# A helical minibinder against a Pseudomonas CdiI immunity protein domain

The binder covers a surface made mostly of loops on a CdiI immunity protein domain-containing protein from Pseudomonas. This surface joins a hydrophobic patch near the N-terminus, a short helical stretch leading into a charged loop, and a tyrosine-bearing loop from later in the chain.

Target sequence: MLKHPFLNKPYQPKFRHFLSPFDIYDREETLGEIFTTYNINHKRDREKLIKKYIIDKSTDLNYRHRKLLVDTLGDALEDETYDFSQALNQAPGFYCSLPWGWSDMEDPRGFFEDIYRMTNEWWKDDLQKASLEDPSTW

Starting binder sequence: SVDEFFEEWKKAAKKAEDMEALVDKLTRLLHFEDFSKDEKKLVLDEINKYESIEEVRDFVFNDKEGFENLRQRLRRLRSR

Modelled complex:
């Protein structure tokens, strides 16, 4: 059983967990202001945000955690009818305040596609290592 | 700072719906404050004594001696 990185219980990731680094609660005047310097509708700015805050800051996840987290997003993306703007709105049980304007971003599905593509690119070795194992043995 | 971290703990415990949401917030704060491995362990060991967010709220808001004791222990570790 793969445990949560910090709690003594099973790891059960949801793809919305990729958004945790963007939580500006009680950091509106510092972190929130930094995020206002990016245009979330601009592809290059999306890539900069994903690299700096998701790829580079996921240091507490081992290769098995990364695989399970990435797979939750891959599964969500396989549903072509899923409305990814719902993932940017309120989520029960998730303590997160997204940067101003992000709930109304253009092409939210495209943003999550970029997260999926970039995690598969930058975490390639980790994901390949995990794919050779049987999760039931974790 | 330790005091700012403990104030953020109160805020997070008040709003978090479950333990995972609380720990997600606290671990990011521990990282931002550059807490050492031993300092992080002290905080996480305390959190892992509880099975639910309701128990954590009880600790944070109703066990003032326990919460203050933990704060002082963390201050001592950081002052080394």
């Amino acid at each position: 059983m793969l445990k949560h990185p910090f709690l003594n219980k099973p790891y059960q990731p949801k793809f919305r967990h990729f958004l945790s680094p963007f939580d500006i609660y009680d950091r509106e005047e510092t972190l929130g202001e930094i995020f206002t310097t990016y245009n979330i509708n601009h592809k290059r700015d999306r890539e900069k945000l994903i690299k700096k805050y998701i790829i580079d800051k996921s240091t507490d996840l081992n290769y098995r955690h990364r695989k399970l987290l990435v797979d939750t997003l891959g599964d969500a993306l396989e549903d072509e009818t899923y409305d990814f703007s719902q993932a940017l709105n309120q989520a029960p049980g998730f303590y997160c305040s997204l940067p101003w304007g992000w709930s109304d971003m253009e092409d939210p599905r495209g943003f999550f596609e970029d997260i999926y593509r970039m995690t598969n690119e930058w975490w390639k070795d980790d994901l390949q290592k995990a794919s050779l194992e049987d999760p039931s043995t974790w | 700072s330790v005091d700012e971290f403990f104030e953020e703990w109160k805020k997070a415990a008040k709003k978090a719906e479950d333990m995972e949401a609380l720990v997600d917030k606290l671990t990011r704060l521990l990282h931002f404050e550059d807490f050492s491995k031993d300092e992080k362990k002290l905080v996480l060991d305390e959190i892992n004594k509880y099975e639910s967010i309701e128990e954590v709220r009880d600790f944070v808001f109703n066990d003032k001696e326990g919460f203050e004791n933990l704060r002082q222990r963390l201050r001592r570790l950081r002052s080394r």

Helices 2 and 4 of the 80-residue binder cover target F6 and L7, while helices 1 and 2 meet target D23, Y25, D26 and Y95. All structures and outcomes here are computed, with no laboratory measurement behind them.

Each trial modifies the baseline, the best design up to that point. Target residues are marked as such, and all others belong to the binder.

## Trial 1: E8→S

In silico, E8→S greatly improves affinity over the starting design. The glutamate in helix 1 lies against target D26, bringing negative charges together. Serine instead hydrogen-bonds to target D26 and R27, so the gain probably comes from replacing repulsion with a polar match. The binder also shifts: K25 gains contacts with target Y25 and Y95, and R28 loses its salt bridge to target D23. This variant becomes the baseline.

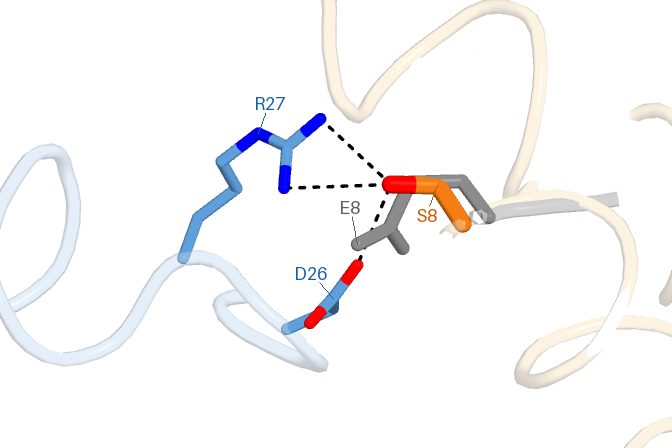
E8→S beside target D26 and R27, with the old side chain in gray, the new one in orange and target residues in blue. Each close-up shows one of several predicted models, with close polar atoms joined by dashes; some don't hold up in repeat predictions, and the text doesn't count them.

## Trial 2: S8→N/R28→H

Calculations indicate that S8→N/R28→H strongly disfavors complex formation. Asparagine keeps the hydrogen bond to target D26 and rests against target Y25, but lacks serine's bond to target R27. In helix 2, histidine gives up arginine's contact with target S20, stays on target P21 and bonds to the backbone of target D23. The loss cannot be assigned to either change alone.

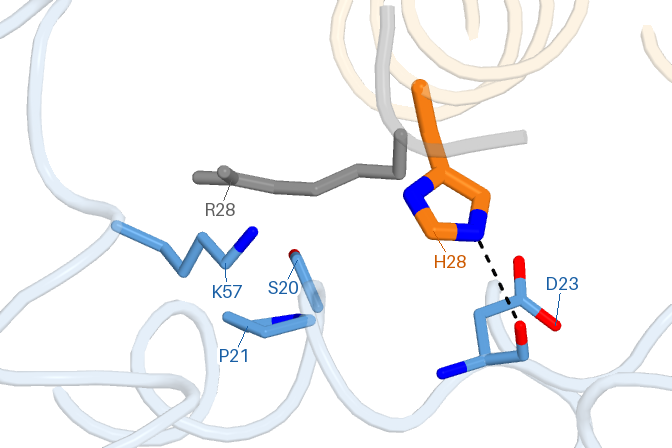
R28→H with target S20, P21, D23 and K57.

## Trial 3: D24→I/N48→I

With D24→I/N48→I, the modelled association deteriorates sharply. D24 hydrogen-bonds to target S20 and Y95, while N48, in helix 4, bonds to the backbone of target F6 and N8. An isoleucine side chain can do neither job: I24 leans on target H17, and I48 only grazes target F6 and L7. The missing hydrogen bonds are a likely cause, and a new salt bridge from K40 to target D60 does not compensate.

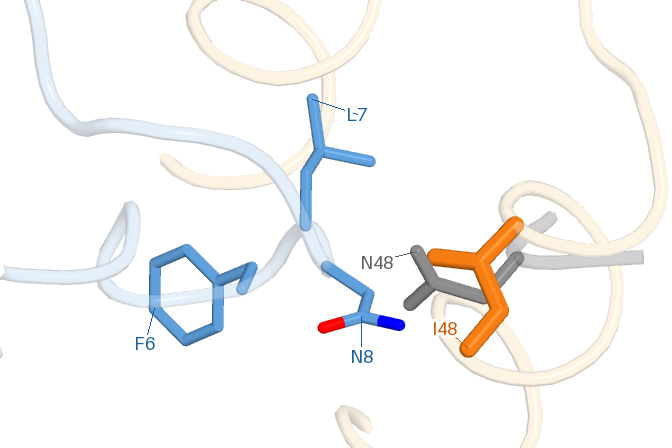
N48→I beside target F6, L7 and N8.

## Trial 4: V23→P/K25→R

The V23→P/K25→R variant is predicted to engage the target far less strongly than the baseline does. Arginine reproduces lysine's contacts, including the salt bridge to target D23. Valine covers target F6 and L7, whereas proline reaches only the leucine. Proline also lacks the amide hydrogen that helical bonding needs, making it the likelier, though unproven, source of the loss.

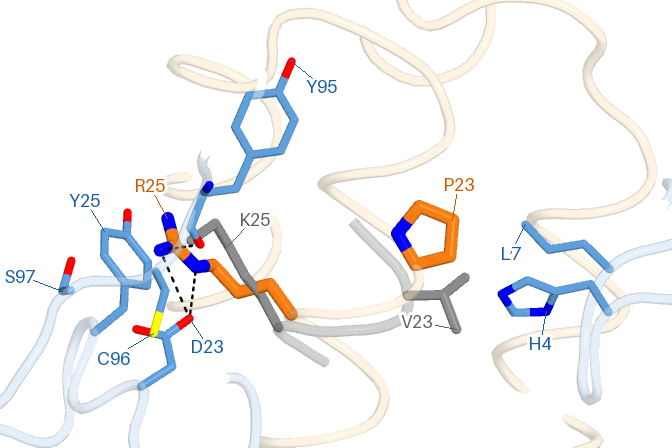
V23→P/K25→R with target L7, D23, Y25 and Y95.

## Trial 5: T27→L/R28→D

T27→L/R28→D lowers predicted affinity by a wide margin. Leucine sits against target F6, as threonine does. Aspartate forms a salt bridge with target K57 but abandons target S20 and P21, where the long arginine side chain lies. The new charge pair may be a poor exchange for that packing, although the bulkier leucine could also contribute.

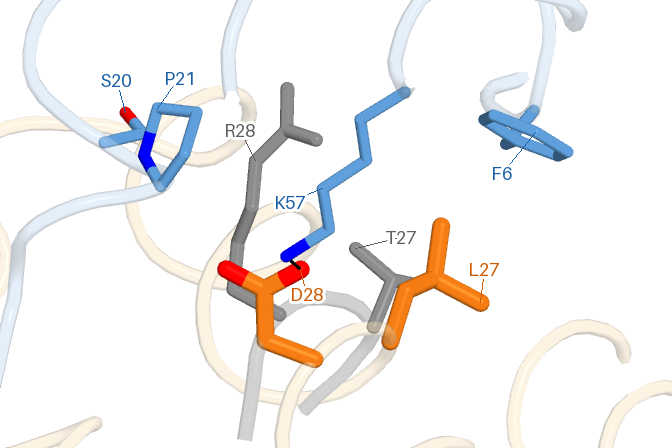
T27→L/R28→D with target F6, S20, P21 and K57.

## Trial 6: S8→E/I47→Q

The computed affinity of S8→E/I47→Q falls far below the baseline's. No reliable bound arrangement emerges, so the new contacts cannot be read. I47 makes only marginal contact with target L7 in the baseline. Glutamate at position 8 reverses trial 1, which makes renewed repulsion from target D26 a plausible explanation.

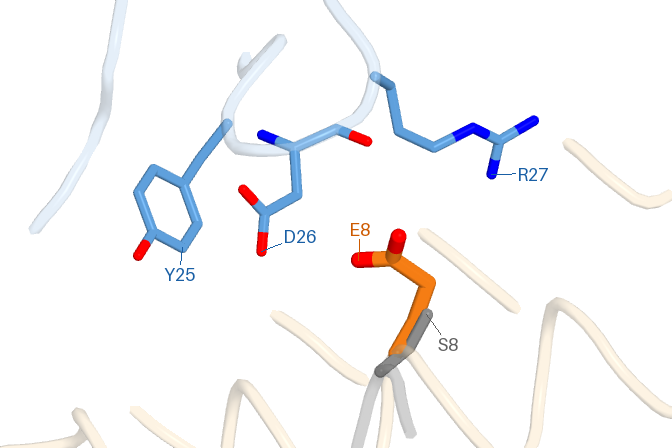
S8→E near target Y25, D26 and R27.

## Trial 7: K11→R/E20→D

By calculation, K11→R/E20→D disfavors complex formation. Each change preserves its charge and salt bridge, position 11 to target D26 and position 20 to target K9. However, arginine loses lysine's contacts with target Y25 and approaches the positive target R27, while the shorter aspartate no longer packs against target L7 and K9. Conserving charge alone appears insufficient for this pair.

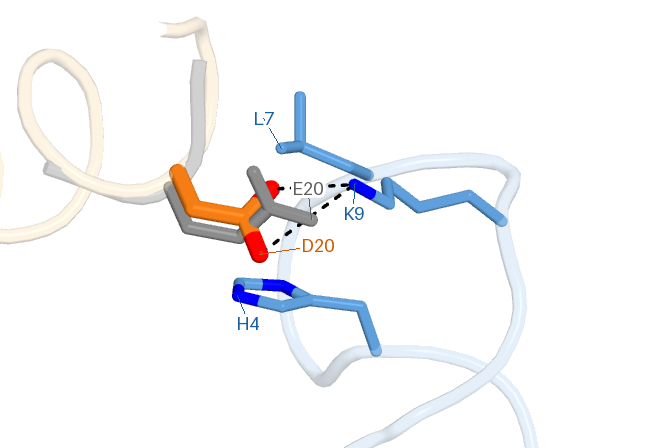
E20→D beside target H4, L7 and K9.

## Trial 8: D24→Q/E33→M

With D24→Q/E33→M, association is expected to weaken. Glutamine retains the hydrogen bond to target S20 but loses aspartate's bond and packing with target Y95. In helix 3, E33 has no stable partner on the target, and methionine merely brushes target R27. The contacts point toward position 24, without isolating it.

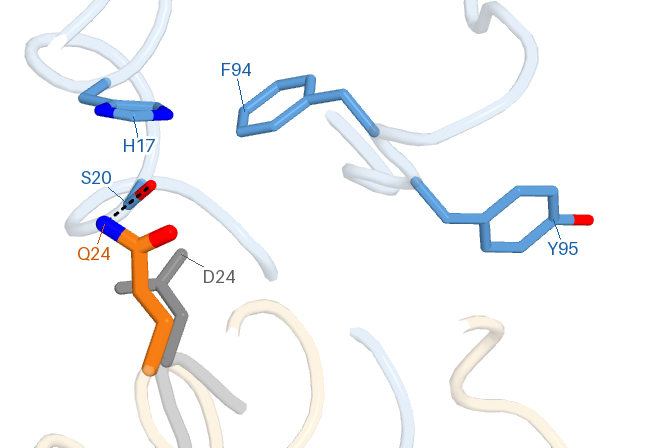
D24→Q with target H17, S20, F94 and Y95.

## Trial 9: A12→E

As modelled, the A12→E variant binds less strongly than the baseline. Neither side chain makes much contact with target Y25. Elsewhere, K11 loses its backbone hydrogen bond to that tyrosine, and E20 loses its salt bridge to target K9. An unpaired carboxylate may be unwelcome beside an aromatic ring in an acidic loop, but the direct contacts do not settle the cause.

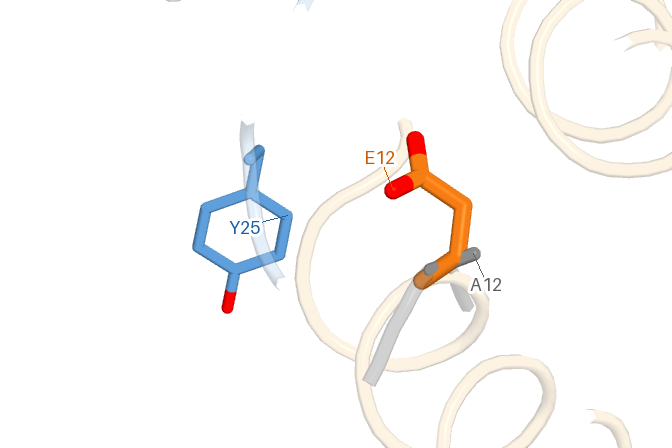
A12→E next to target Y25.

## Trial 10: N48→V

N48→V reduces computed affinity. The asparagine amide hydrogen-bonds to the backbone of target F6 and N8 while lying against target L7. Valine cannot form those bonds and only skims the patch. Although some distant contacts also change, this single substitution suggests that the exposed backbone needs a polar partner, despite the hydrophobic side chains around it.

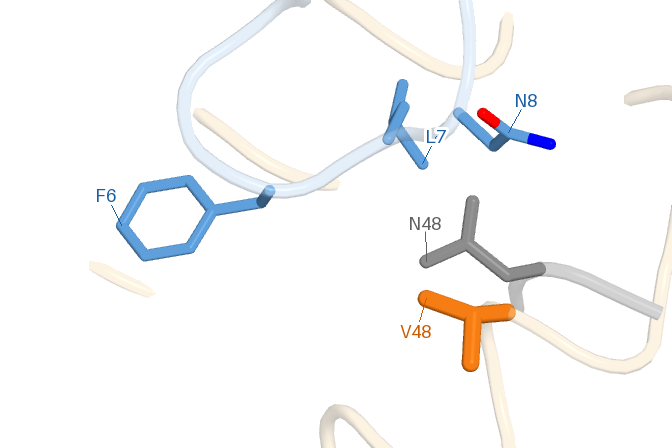
N48→V beside target F6, L7 and N8.

## Trial 11: R28→S/K37→P

In silico, the affinity of R28→S/K37→P declines relative to the baseline. Serine appears too short to replace arginine against target S20 and P21, and makes no lasting contact. Position 37 stays off the target in both designs, so any cost of proline is probably indirect, through the shape of helix 4.

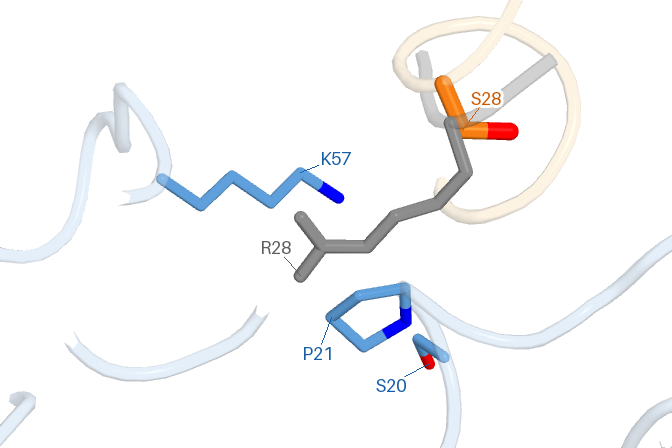
R28→S with target S20, P21 and K57.

## Trial 12: K11→M/K15→T

Calculations show K11→M/K15→T to be highly unfavorable for complex formation. Both helix 1 positions still touch target Y25, but methionine cannot keep lysine's salt bridge to target D26. The binder also moves on the target, and M19 leaves target L7. Removing positive charge opposite an acidic loop may account for the shift and the loss.

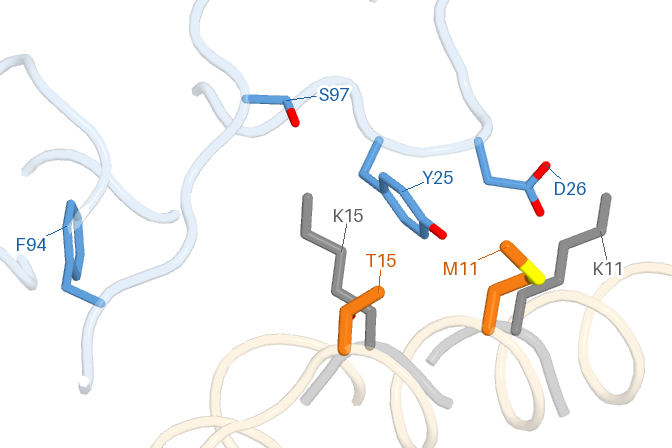
K11→M/K15→T with target Y25, D26, F94 and S97.

## Trial 13: K15→M/E20→N

With K15→M/E20→N, the predicted association deteriorates. Methionine preserves lysine's packing against target Y25. Asparagine, shorter than glutamate and neutral, loses the salt bridge to target K9 and scarcely reaches target H4, L7 and K9. Together with trial 7, this suggests that position 20 benefits from both length and negative charge, though neither trial tests it alone.

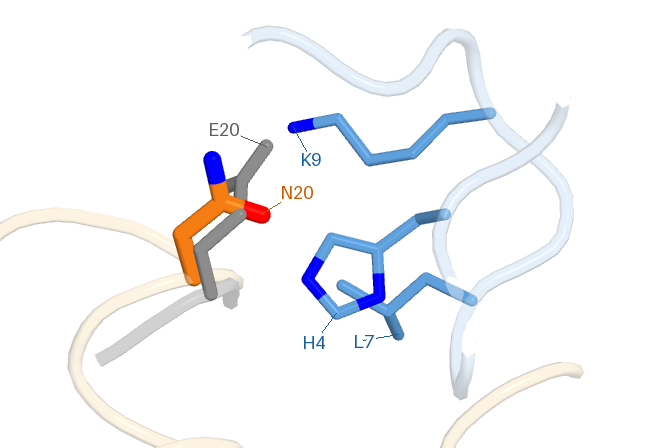
E20→N beside target H4, L7 and K9.

## Trial 14: T27→S/N48→D

The T27→S/N48→D variant is computed to engage the target much more weakly than the baseline does. Serine maintains threonine's contact with target F6. Aspartate keeps the bond to the backbone of target N8, but loses the bond to target F6 and the packing on target L7. An amide both donates and accepts hydrogen bonds, whereas a carboxylate only accepts, which may explain the difference.

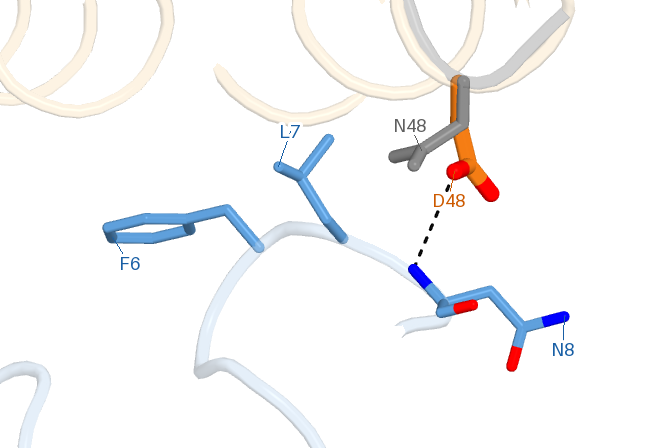
N48→D beside target F6, L7 and N8.

## Trial 15: A12→I/L30→K

A12→I/L30→K raises predicted affinity. Isoleucine packs against target Y25, which alanine hardly reaches, while position 30 remains in glancing contact with target R27. Nonpolar cover for the tyrosine ring is the likelier explanation and fits the decline with glutamate in trial 9, although lysine's charge may help too. The gain comes despite K11 losing its salt bridge to target D26 and its backbone bond to target Y25. Both changes join E8→S in the baseline.

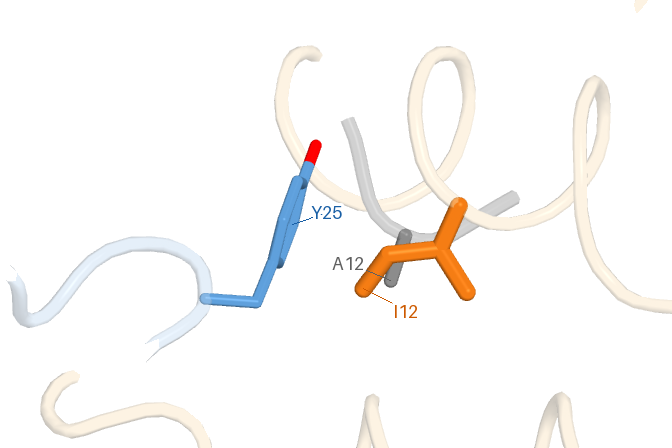
A12→I next to target Y25.

## Trial 16: S8→N/E17→Q

In silico, S8→N/E17→Q improves affinity over the new baseline. Here serine makes only faint contact with target Y25 and D26, whereas asparagine hydrogen-bonds to both and lies against the tyrosine. In the loop after helix 1, glutamine exchanges glutamate's slight contact with target G93 for packing on target P92. K25 also gains a hydrogen bond to target S97.

S8→N is also part of the unfavorable pair in trial 2, so either its companion change or the surrounding sequence matters. Both changes are carried forward.

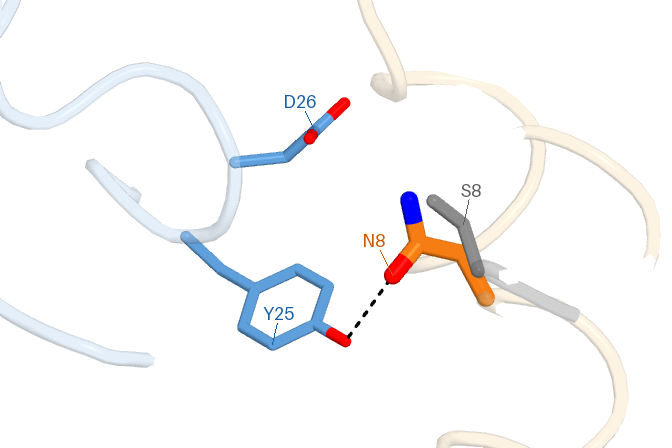
S8→N beside target Y25 and D26.

## Trial 17: V23→M/N48→W

Calculations indicate that V23→M/N48→W heavily disfavors complex formation. Methionine covers target F6 and L7, as valine does. Tryptophan spreads across target F6, L7 and N8 but forfeits asparagine's hydrogen bonds to their backbone. Added bulk seems no substitute for those bonds, in line with the other replacements at position 48.

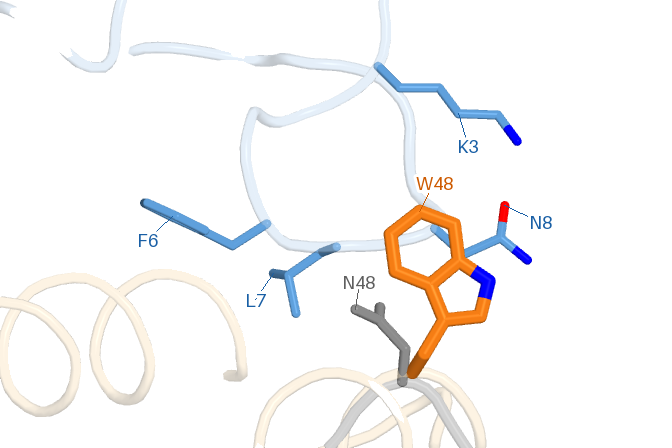
N48→W with target K3, F6, L7 and N8.

## Trial 18: K15→L/K25→N

With K15→L/K25→N, the modelled association weakens greatly. K25 lies along target Y25 and Y95, pairs with target D23 and hydrogen-bonds to target S97. Asparagine retains only a faint contact with that aspartate. Leucine loosens the contact of position 15 with target Y95, and binder N8 and I12 lose their hold on target Y25. The loss probably reflects disruption of this whole cluster, and the baseline stands.

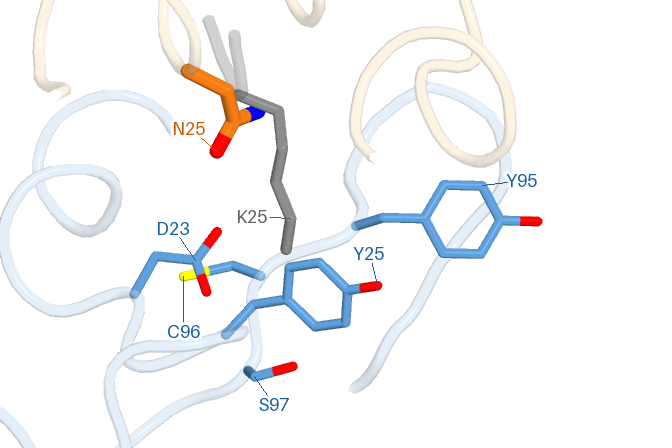
K25→N among target D23, Y25, Y95, C96 and S97.

## The best design

The design from trial 16 ranks highest, with predicted binding far better than that of the starting design. Its net changes are E8→N/A12→I/E17→Q/L30→K.

Final binder sequence: SVDEFFENWKKIAKKAQDMEALVDKLTRLKHFEDFSKDEKKLVLDEINKYESIEEVRDFVFNDKEGFENLRQRLRRLRSR

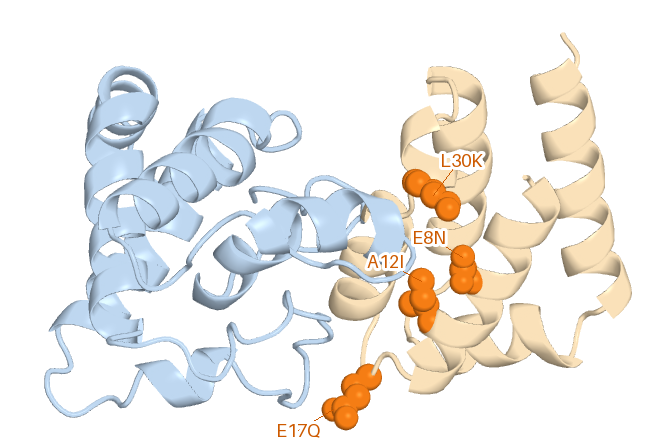
The final complex, with the target in pale blue, the binder in pale orange and side chains that differ from the start as orange spheres.

## What this target wants from a binder

Around target Y25 and D26, the predictions favor a neutral hydrogen-bonding residue at position 8, serine or asparagine according to context, and a nonpolar side chain such as isoleucine at position 12. Glutamate is disfavored at both. Position 25 appears to need a long, positive side chain that lies along the target's tyrosines and reaches target D23. The best design also keeps K11 and K15, sets Q17 against target P92 and places K30 by target D26 and R27, though these preferences rest on paired changes.

At the N-terminal patch, the predictions favor hydrophobic cover bordered by precise polar contacts. M19, V23, T27 and L44 cover target F6 and L7, E20 pairs with target K9, and N48 bonds to the target's backbone. Every variant with isoleucine, valine, aspartate or tryptophan at position 48 ranks below its baseline. Between the two regions, the favored designs keep D24 hydrogen-bonded to target S20 and the long R28 side chain against target S20 and P21.

The predictions argue against placing acids beside target Y25 and D26, shortening the long charged side chains at the interface, and exchanging hydrogen bonds for hydrophobic bulk. Less directly, they also argue against proline within the binder's helices.